A helical minibinder against an actinomycete transcriptional regulator

The target is a transcriptional regulator from Actinomycetes, possibly just one domain of it.

Target sequence: MDMELAGAELKSVLNRLRRAQGQISGVIRMIEEGRDCEDVITQLAAASRALDRAGFAIIATGLQQCVTDVESGRKNGEDAEQMRARLEKLFLSLA

The binder is a 70-residue miniprotein that presents two helices to it.

Starting sequence: PPDLRGLSPPELRRALDLARVAKLERRLGEMGRFVREEVGASPAVARAFAEFMASVRRLAAERGEAVRRR

Predicted structure:
């Protein structure tokens, strides 16, 4: 994969992962405290969504880099299509 | 929730494969929302995301159709 996570994009992905980590810790505490099942599942769903959004951010970064590279002349259309196909396969693997 | 206890092995496999397709379709919707809410976009980037989403949607539909034919 020629995609690169750097700078602001890297920080965004890490922050989303850290948020998910904190949410998972919260779920564990809720179970230990005997909180109601609906409350636990609601918080677990939030953690799952945070993880998904981290993955979406990685894919979105790759697509944005592709567009930028084509517009700057660093990639031709064939290279961009190949990268898009790779990103499609990555999205499918997240399923 | 679906009752899986009465399914034969082939029926259970089909049900699980359809569930995987459904999960993919939900994630596709979530990605679309993420793009609308979180990604600032030039017209070129917006087109690239629309094309990406359309392509993945076609792949998901093809996978679902293949499972249903079994």

The site is almost entirely helical. The target's Phe56, Ile59, Leu63, Leu87, Phe91 and Leu92 form a hydrophobic surface that runs out to its terminal Ala95, bordered by the polar Arg16, Asp52, Arg53, Gln64, Arg84 and Glu88. Every structure and every effect on binding described here comes from computation, not from an experiment. Each mutant is made from the current lead, initially the starting design, and compared with it.

Introduce Arg63 to Gln in the binder's second helix and predicted binding stays about level. Either side chain only grazes the target's Leu92, so there seems to be little at stake here. The starting design remains the lead.

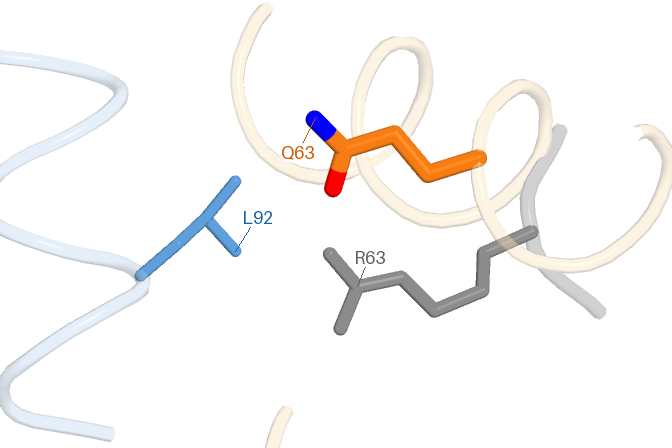
Arg63 to Gln beside target Leu92, with the old binder laid onto the new pose, the old side chain gray, the new one orange and the target blue. Here and below, any dashes link polar atoms that lie close in one sampled model; some don't hold up in repeat predictions, and the text doesn't count them.

For Met31 to Phe, in the first helix, the computed change in binding is a large increase. The methionine lies against the target's Phe56, Ile59 and Phe91, and the phenylalanine keeps the same partners. Presumably a broad, rigid ring fills the space by those two aromatics better than a flexible chain does. This mutant becomes the current lead.

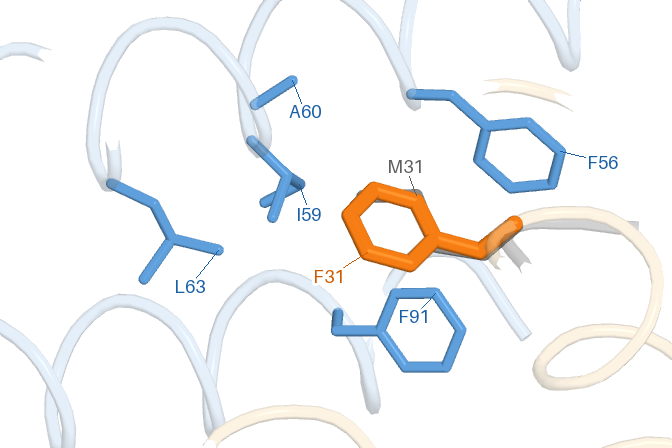
Met31 to Phe among target Phe56, Ile59, Ala60, Leu63 and Phe91.

Pairing Phe52 to Thr with Leu59 to Met, both in the second helix, sharply weakens predicted affinity. The binder's Phe52 spans the target's Ile59, Leu63, Leu87, Glu88 and Phe91, whereas threonine reaches only Glu88. Met59 settles against target Leu92. The missing ring is the likely cause, although the edits are not separated, and neither is kept.

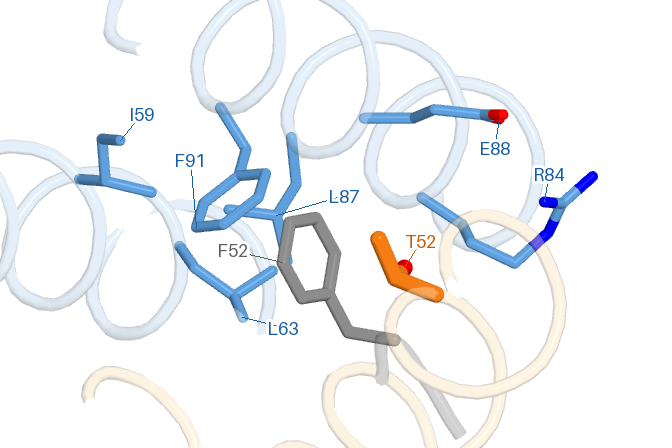
Phe52 to Thr with target Ile59, Leu63, Arg84, Leu87, Glu88 and Phe91.

Ala48 to Ser and Arg63 to Lys, placed together in the lead's second helix, seem inconsequential for modelled binding. Serine only skims the target's Leu63 and Val67, and lysine gives up the contact that arginine makes with target Leu92 in this lead. Both changes look peripheral, and the lead stands.

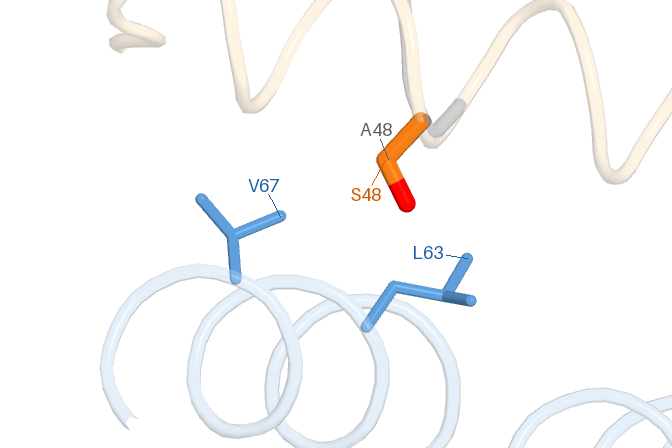
Ala48 to Ser near target Leu63 and Val67.

With Leu4 to Phe in place, the target is predicted to be engaged about as well as by the current lead. This position lies in a loop near the binder's N terminus, where neither residue holds a lasting contact with the target. The edit is not carried forward.

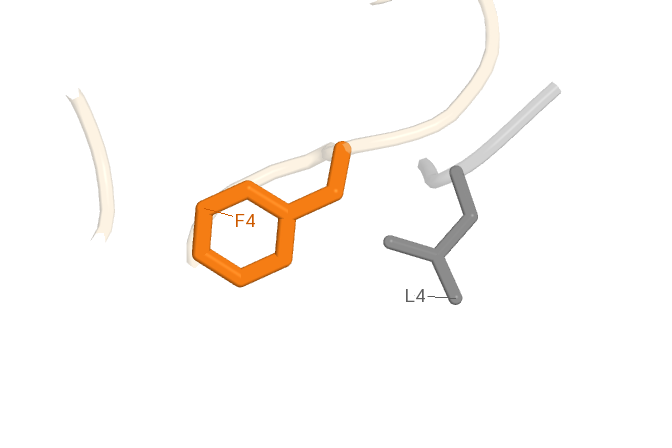
Leu4 to Phe, with no target residue near enough to be drawn.

Put Arg27 to Leu into the first helix and you get an improvement in predicted binding. Arginine forms a salt bridge with the target's Asp52 and touches its Ala95. Leucine sacrifices the charge pair but rests against both residues, and adds target Phe56, Phe91 and Leu94. Extending the hydrophobic interface appears to be worth more than the salt bridge. The lead now carries Leu27 along with Phe31.

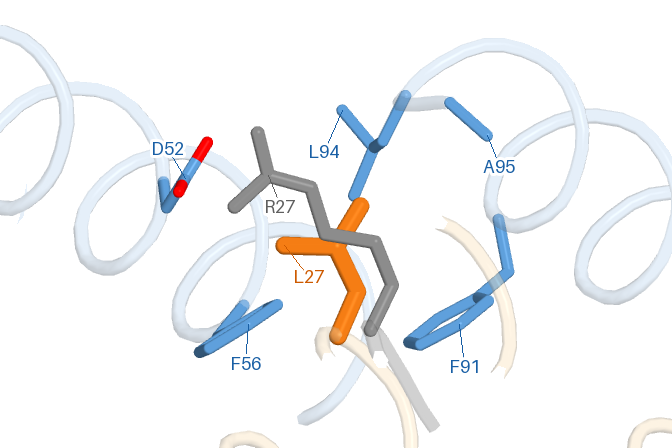
Arg27 to Leu with target Asp52, Phe56, Phe91, Leu94 and Ala95.

The computed effect of Phe34 to Tyr, further along the first helix, is essentially nil. Both rings lie on the target's Arg53, Phe56 and Ala57, though tyrosine loses the contact with its Arg16. The ring probably does the work, with the hydroxyl merely tolerated at this polar edge. Phe34 stays.

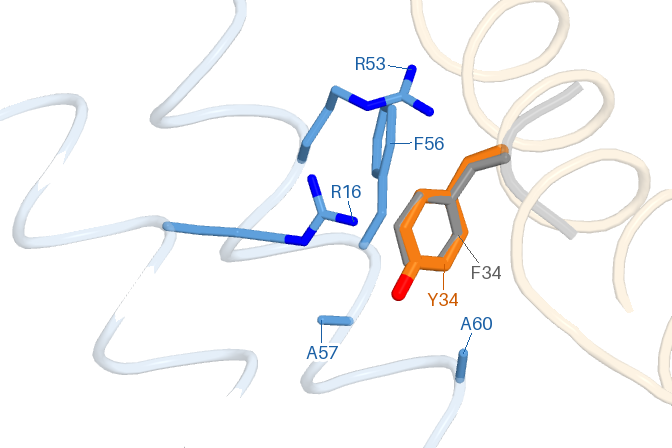
Phe34 to Tyr against target Arg16, Arg53, Phe56, Ala57 and Ala60.

Changing the binder's Leu27 to His lowers the expected affinity. Of leucine's partners on the target, histidine retains only Phe91, and the salt bridge from binder Glu37 to target Arg53 also goes. Like arginine, the polar imidazole seems a poorer match for this mostly nonpolar patch, so leucine is retained.

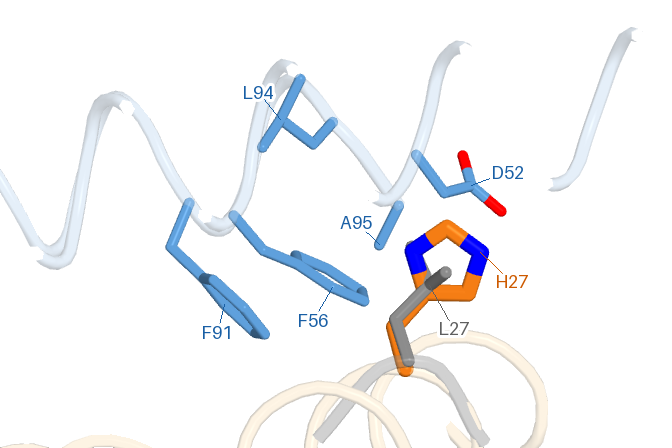
Leu27 to His with target Asp52, Phe56, Phe91, Leu94 and Ala95.

Ala48 to Gly and Phe52 to Ile, made together in the second helix, appear strongly unfavorable to modelled binding. Isoleucine meets the target's Leu63, Arg84 and Leu87 but misses Ile59, Glu88 and Phe91, which suggests that hydrophobicity without the ring's reach is not enough. Glycine hardly meets the target and may also loosen the helix, so the blame cannot be apportioned. Both are dropped.

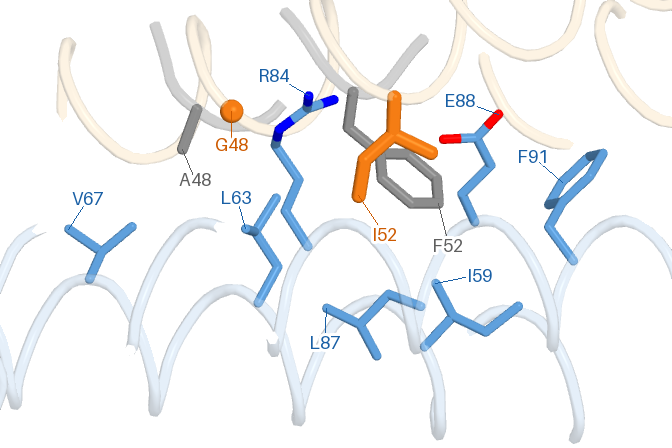
Phe52 to Ile and Ala48 to Gly with target Ile59, Leu63, Val67, Arg84, Leu87, Glu88 and Phe91.

With Lys23 to Leu in the first helix, the target is predicted to be held less well than by the current lead. Both side chains contact the target's Ala95, and the only contact lost is between binder Leu27 and target Asp52. That is a thin explanation for the decline. The lead keeps its lysine.

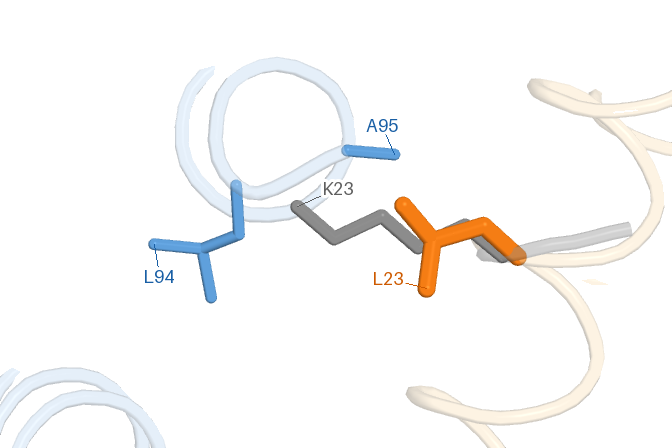
Lys23 to Leu beside target Leu94 and Ala95.

Combine Glu37 to Arg in the first helix with Phe49 to Leu in the second, and there is no real shift in predicted binding. The binder's Glu37 and Glu38 salt bridges to target Arg53 both disappear. Leucine keeps phenylalanine's contact with target Leu63 but not those with Ala60 and Gln64. These interactions may be dispensable, unless the edits offset each other in some way the contacts do not show. The lead is unchanged.

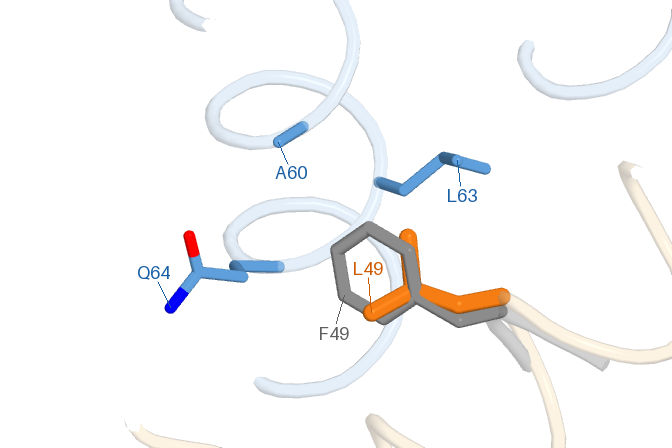
Phe49 to Leu with target Ala60, Leu63 and Gln64.

For the binder's Lys23 to Met, the computed change in binding is a decrease, and the edit is set aside. As with leucine, target Ala95 stays in contact while binder Leu27 parts from target Asp52. The preceding mutant loses that same contact without penalty, however. Since both uncharged replacements fare worse, lysine's charge may matter, perhaps because the target's C terminus is close.

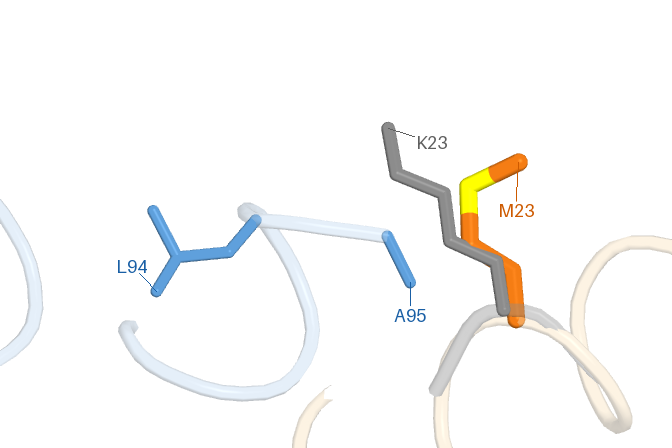
Lys23 to Met beside target Leu94 and Ala95.

Leu24 to Phe together with Phe34 to Leu, both in the first helix, greatly reduces predicted affinity. Phe24 keeps the target's Phe91 and Ala95 but loses Leu92, while Leu34 keeps its Phe56 and Ala57 but loses Arg16 and Arg53. Binder Leu27 also comes away from target Phe91 and Leu94. Crowding at position 24, the missing ring at 34, or both could be responsible, and neither edit is adopted.

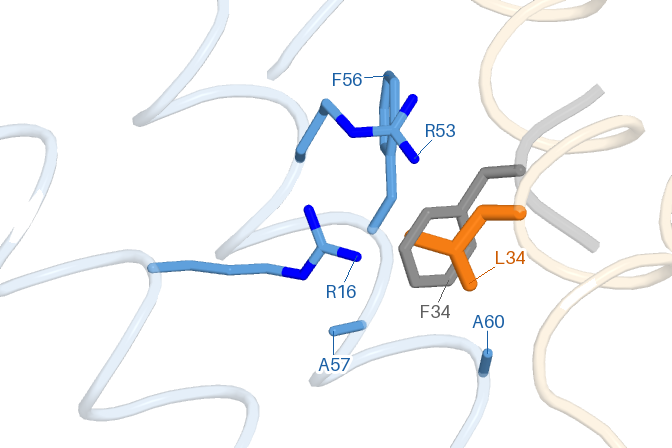
Phe34 to Leu against target Arg16, Arg53, Phe56, Ala57 and Ala60.

Arg63 to Lys, now placed alone in the lead, seems to make no difference to modelled binding. Both residues just brush the target's Leu92. A hydrogen bond appears between binder Arg20 and the backbone of target Ala95 without evident benefit, and Arg63 remains.

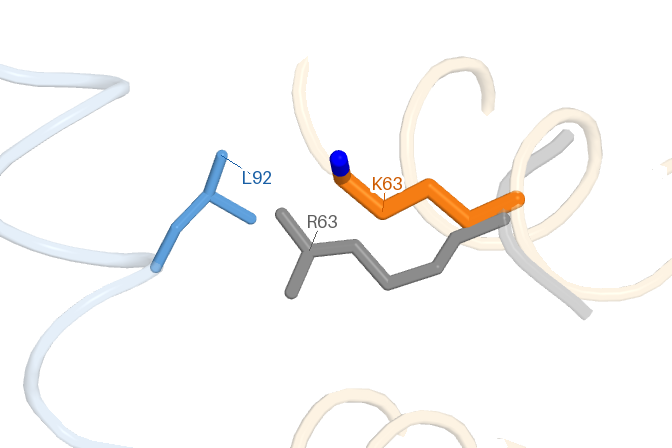
Arg63 to Lys beside target Leu92.

With Ser55 to Tyr in the second helix, predicted engagement of the target is poorer than the current lead's. Serine hydrogen-bonds to the target's Glu88, whereas tyrosine simply leans on it. Binder Val56 loses target Glu88, and binder Leu27 loses target Phe91, as though the bulky ring were nudging the surfaces apart. Serine is kept.

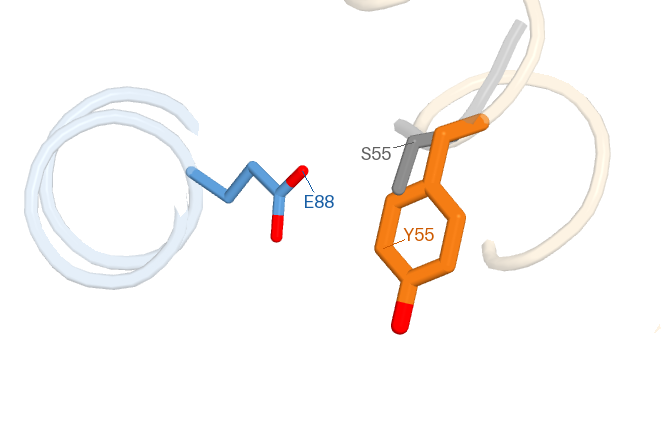
Ser55 to Tyr next to target Glu88.

Introduce Glu37 to Asp in the first helix and expected binding hardly moves. The shorter acid no longer makes the salt bridge to the target's Arg53. Taken with the earlier arginine at this position, that suggests the charge pair contributes little, as is common for exposed salt bridges. The lead stays as it is.

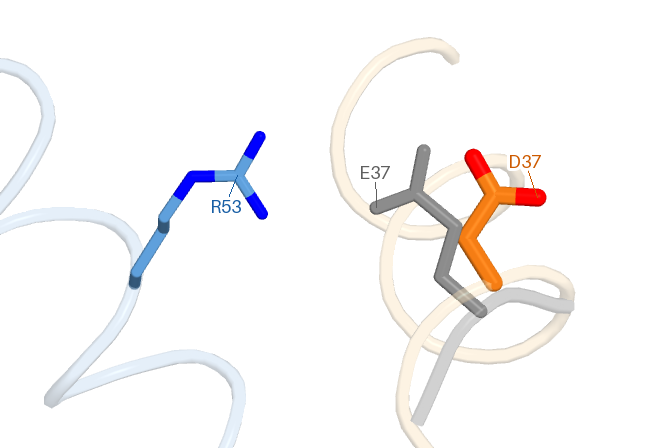
Glu37 to Asp near target Arg53.

For Val45 to Gln with Ala60 to Ile, both in the second helix, the computed result is an increase in binding. Valine contacts only the target's Val67; glutamine keeps that contact and hydrogen-bonds to its Gln64. The backbone of binder Gly40 also bonds to Gln64, and binder Ala48 closes onto target Leu63, although binder Leu24 and Leu27 shed some contacts. Ile60 just reaches target Leu92, where alanine had no steady partner. The new hydrogen bonds are a plausible explanation, but neither edit is tested alone. Both pass into the current lead.

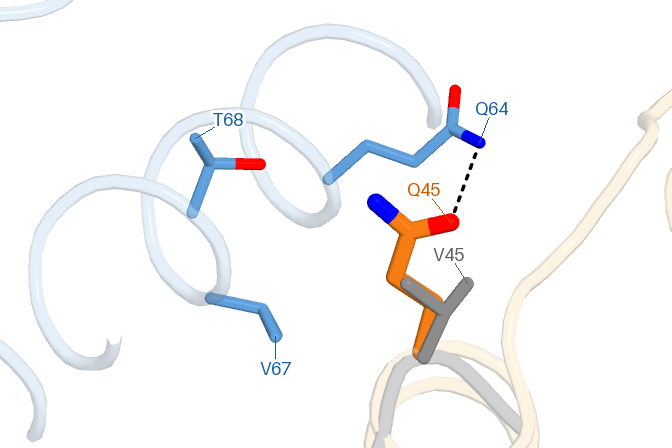
Val45 to Gln with target Gln64, Val67 and Thr68.

Arg20 to Lys, in the first helix, leaves predicted affinity much as it is. The charge is conserved, and each side chain makes only glancing contact with the target's Ala95. The edit is not taken up.

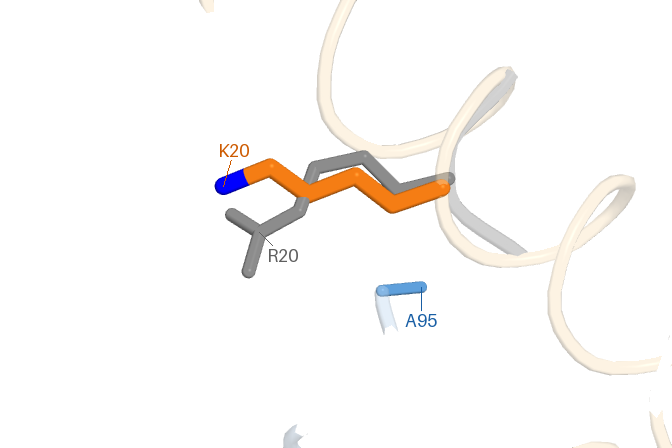
Arg20 to Lys near target Ala95.

Ala41 to Val, in the loop between the binder's helices, appears neutral for modelled binding. Valine sits at the fringe of the target's Gln64, just as alanine does, so its extra bulk finds no apparent use. Ala41 is retained.

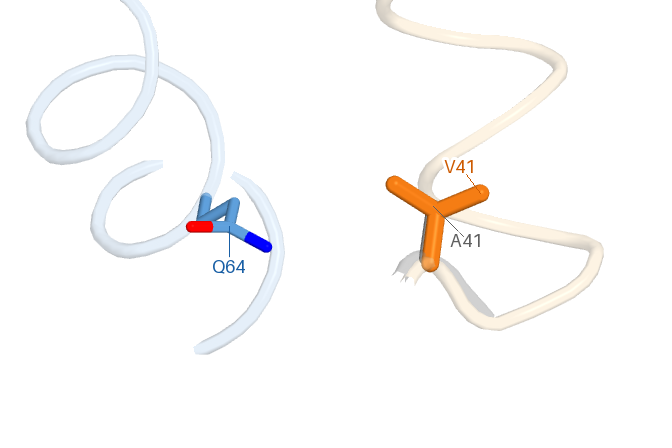
Ala41 to Val near target Gln64.

The best design of the series therefore carries Arg27 to Leu, Met31 to Phe, Val45 to Gln and Ala60 to Ile. It is predicted to bind far better than the starting design, and its interface is modelled with confidence.

Final sequence: PPDLRGLSPPELRRALDLARVAKLERLLGEFGRFVREEVGASPAQARAFAEFMASVRRLIAERGEAVRRR

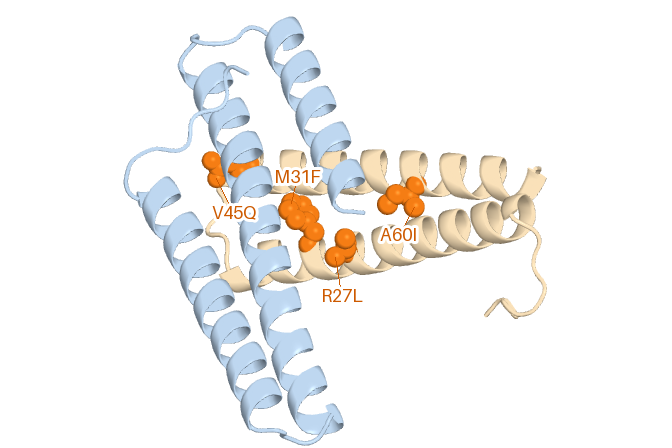
The whole final complex, with the target pale blue, the binder pale orange and the side chains that differ from the start as orange spheres.

What the predictions favor against this target is a hydrophobic face covering its Phe56, Ile59, Leu63 and Phe91. On the binder, the clearest preferences are phenylalanine at 31 and leucine at 27. Phe52 looks equally central, and an aromatic ring seems to suit position 34, though the losses at both come from paired edits. Around this core, the predictions favor lysine at 23, a small hydrogen-bonding serine at 55 facing target Glu88, and glutamine at 45 facing target Gln64, the last seen only alongside Ile60.

They argue against polar residues at binder position 27, nonpolar replacements for Lys23, a bulky ring at 55 and, less certainly, smaller side chains at 52 or the pairing of Phe24 with Leu34. The substitutions tried at binder positions 4, 20, 37, 41 and 63 make little predicted difference, so the fit of the core deserves attention before the residues at its rim.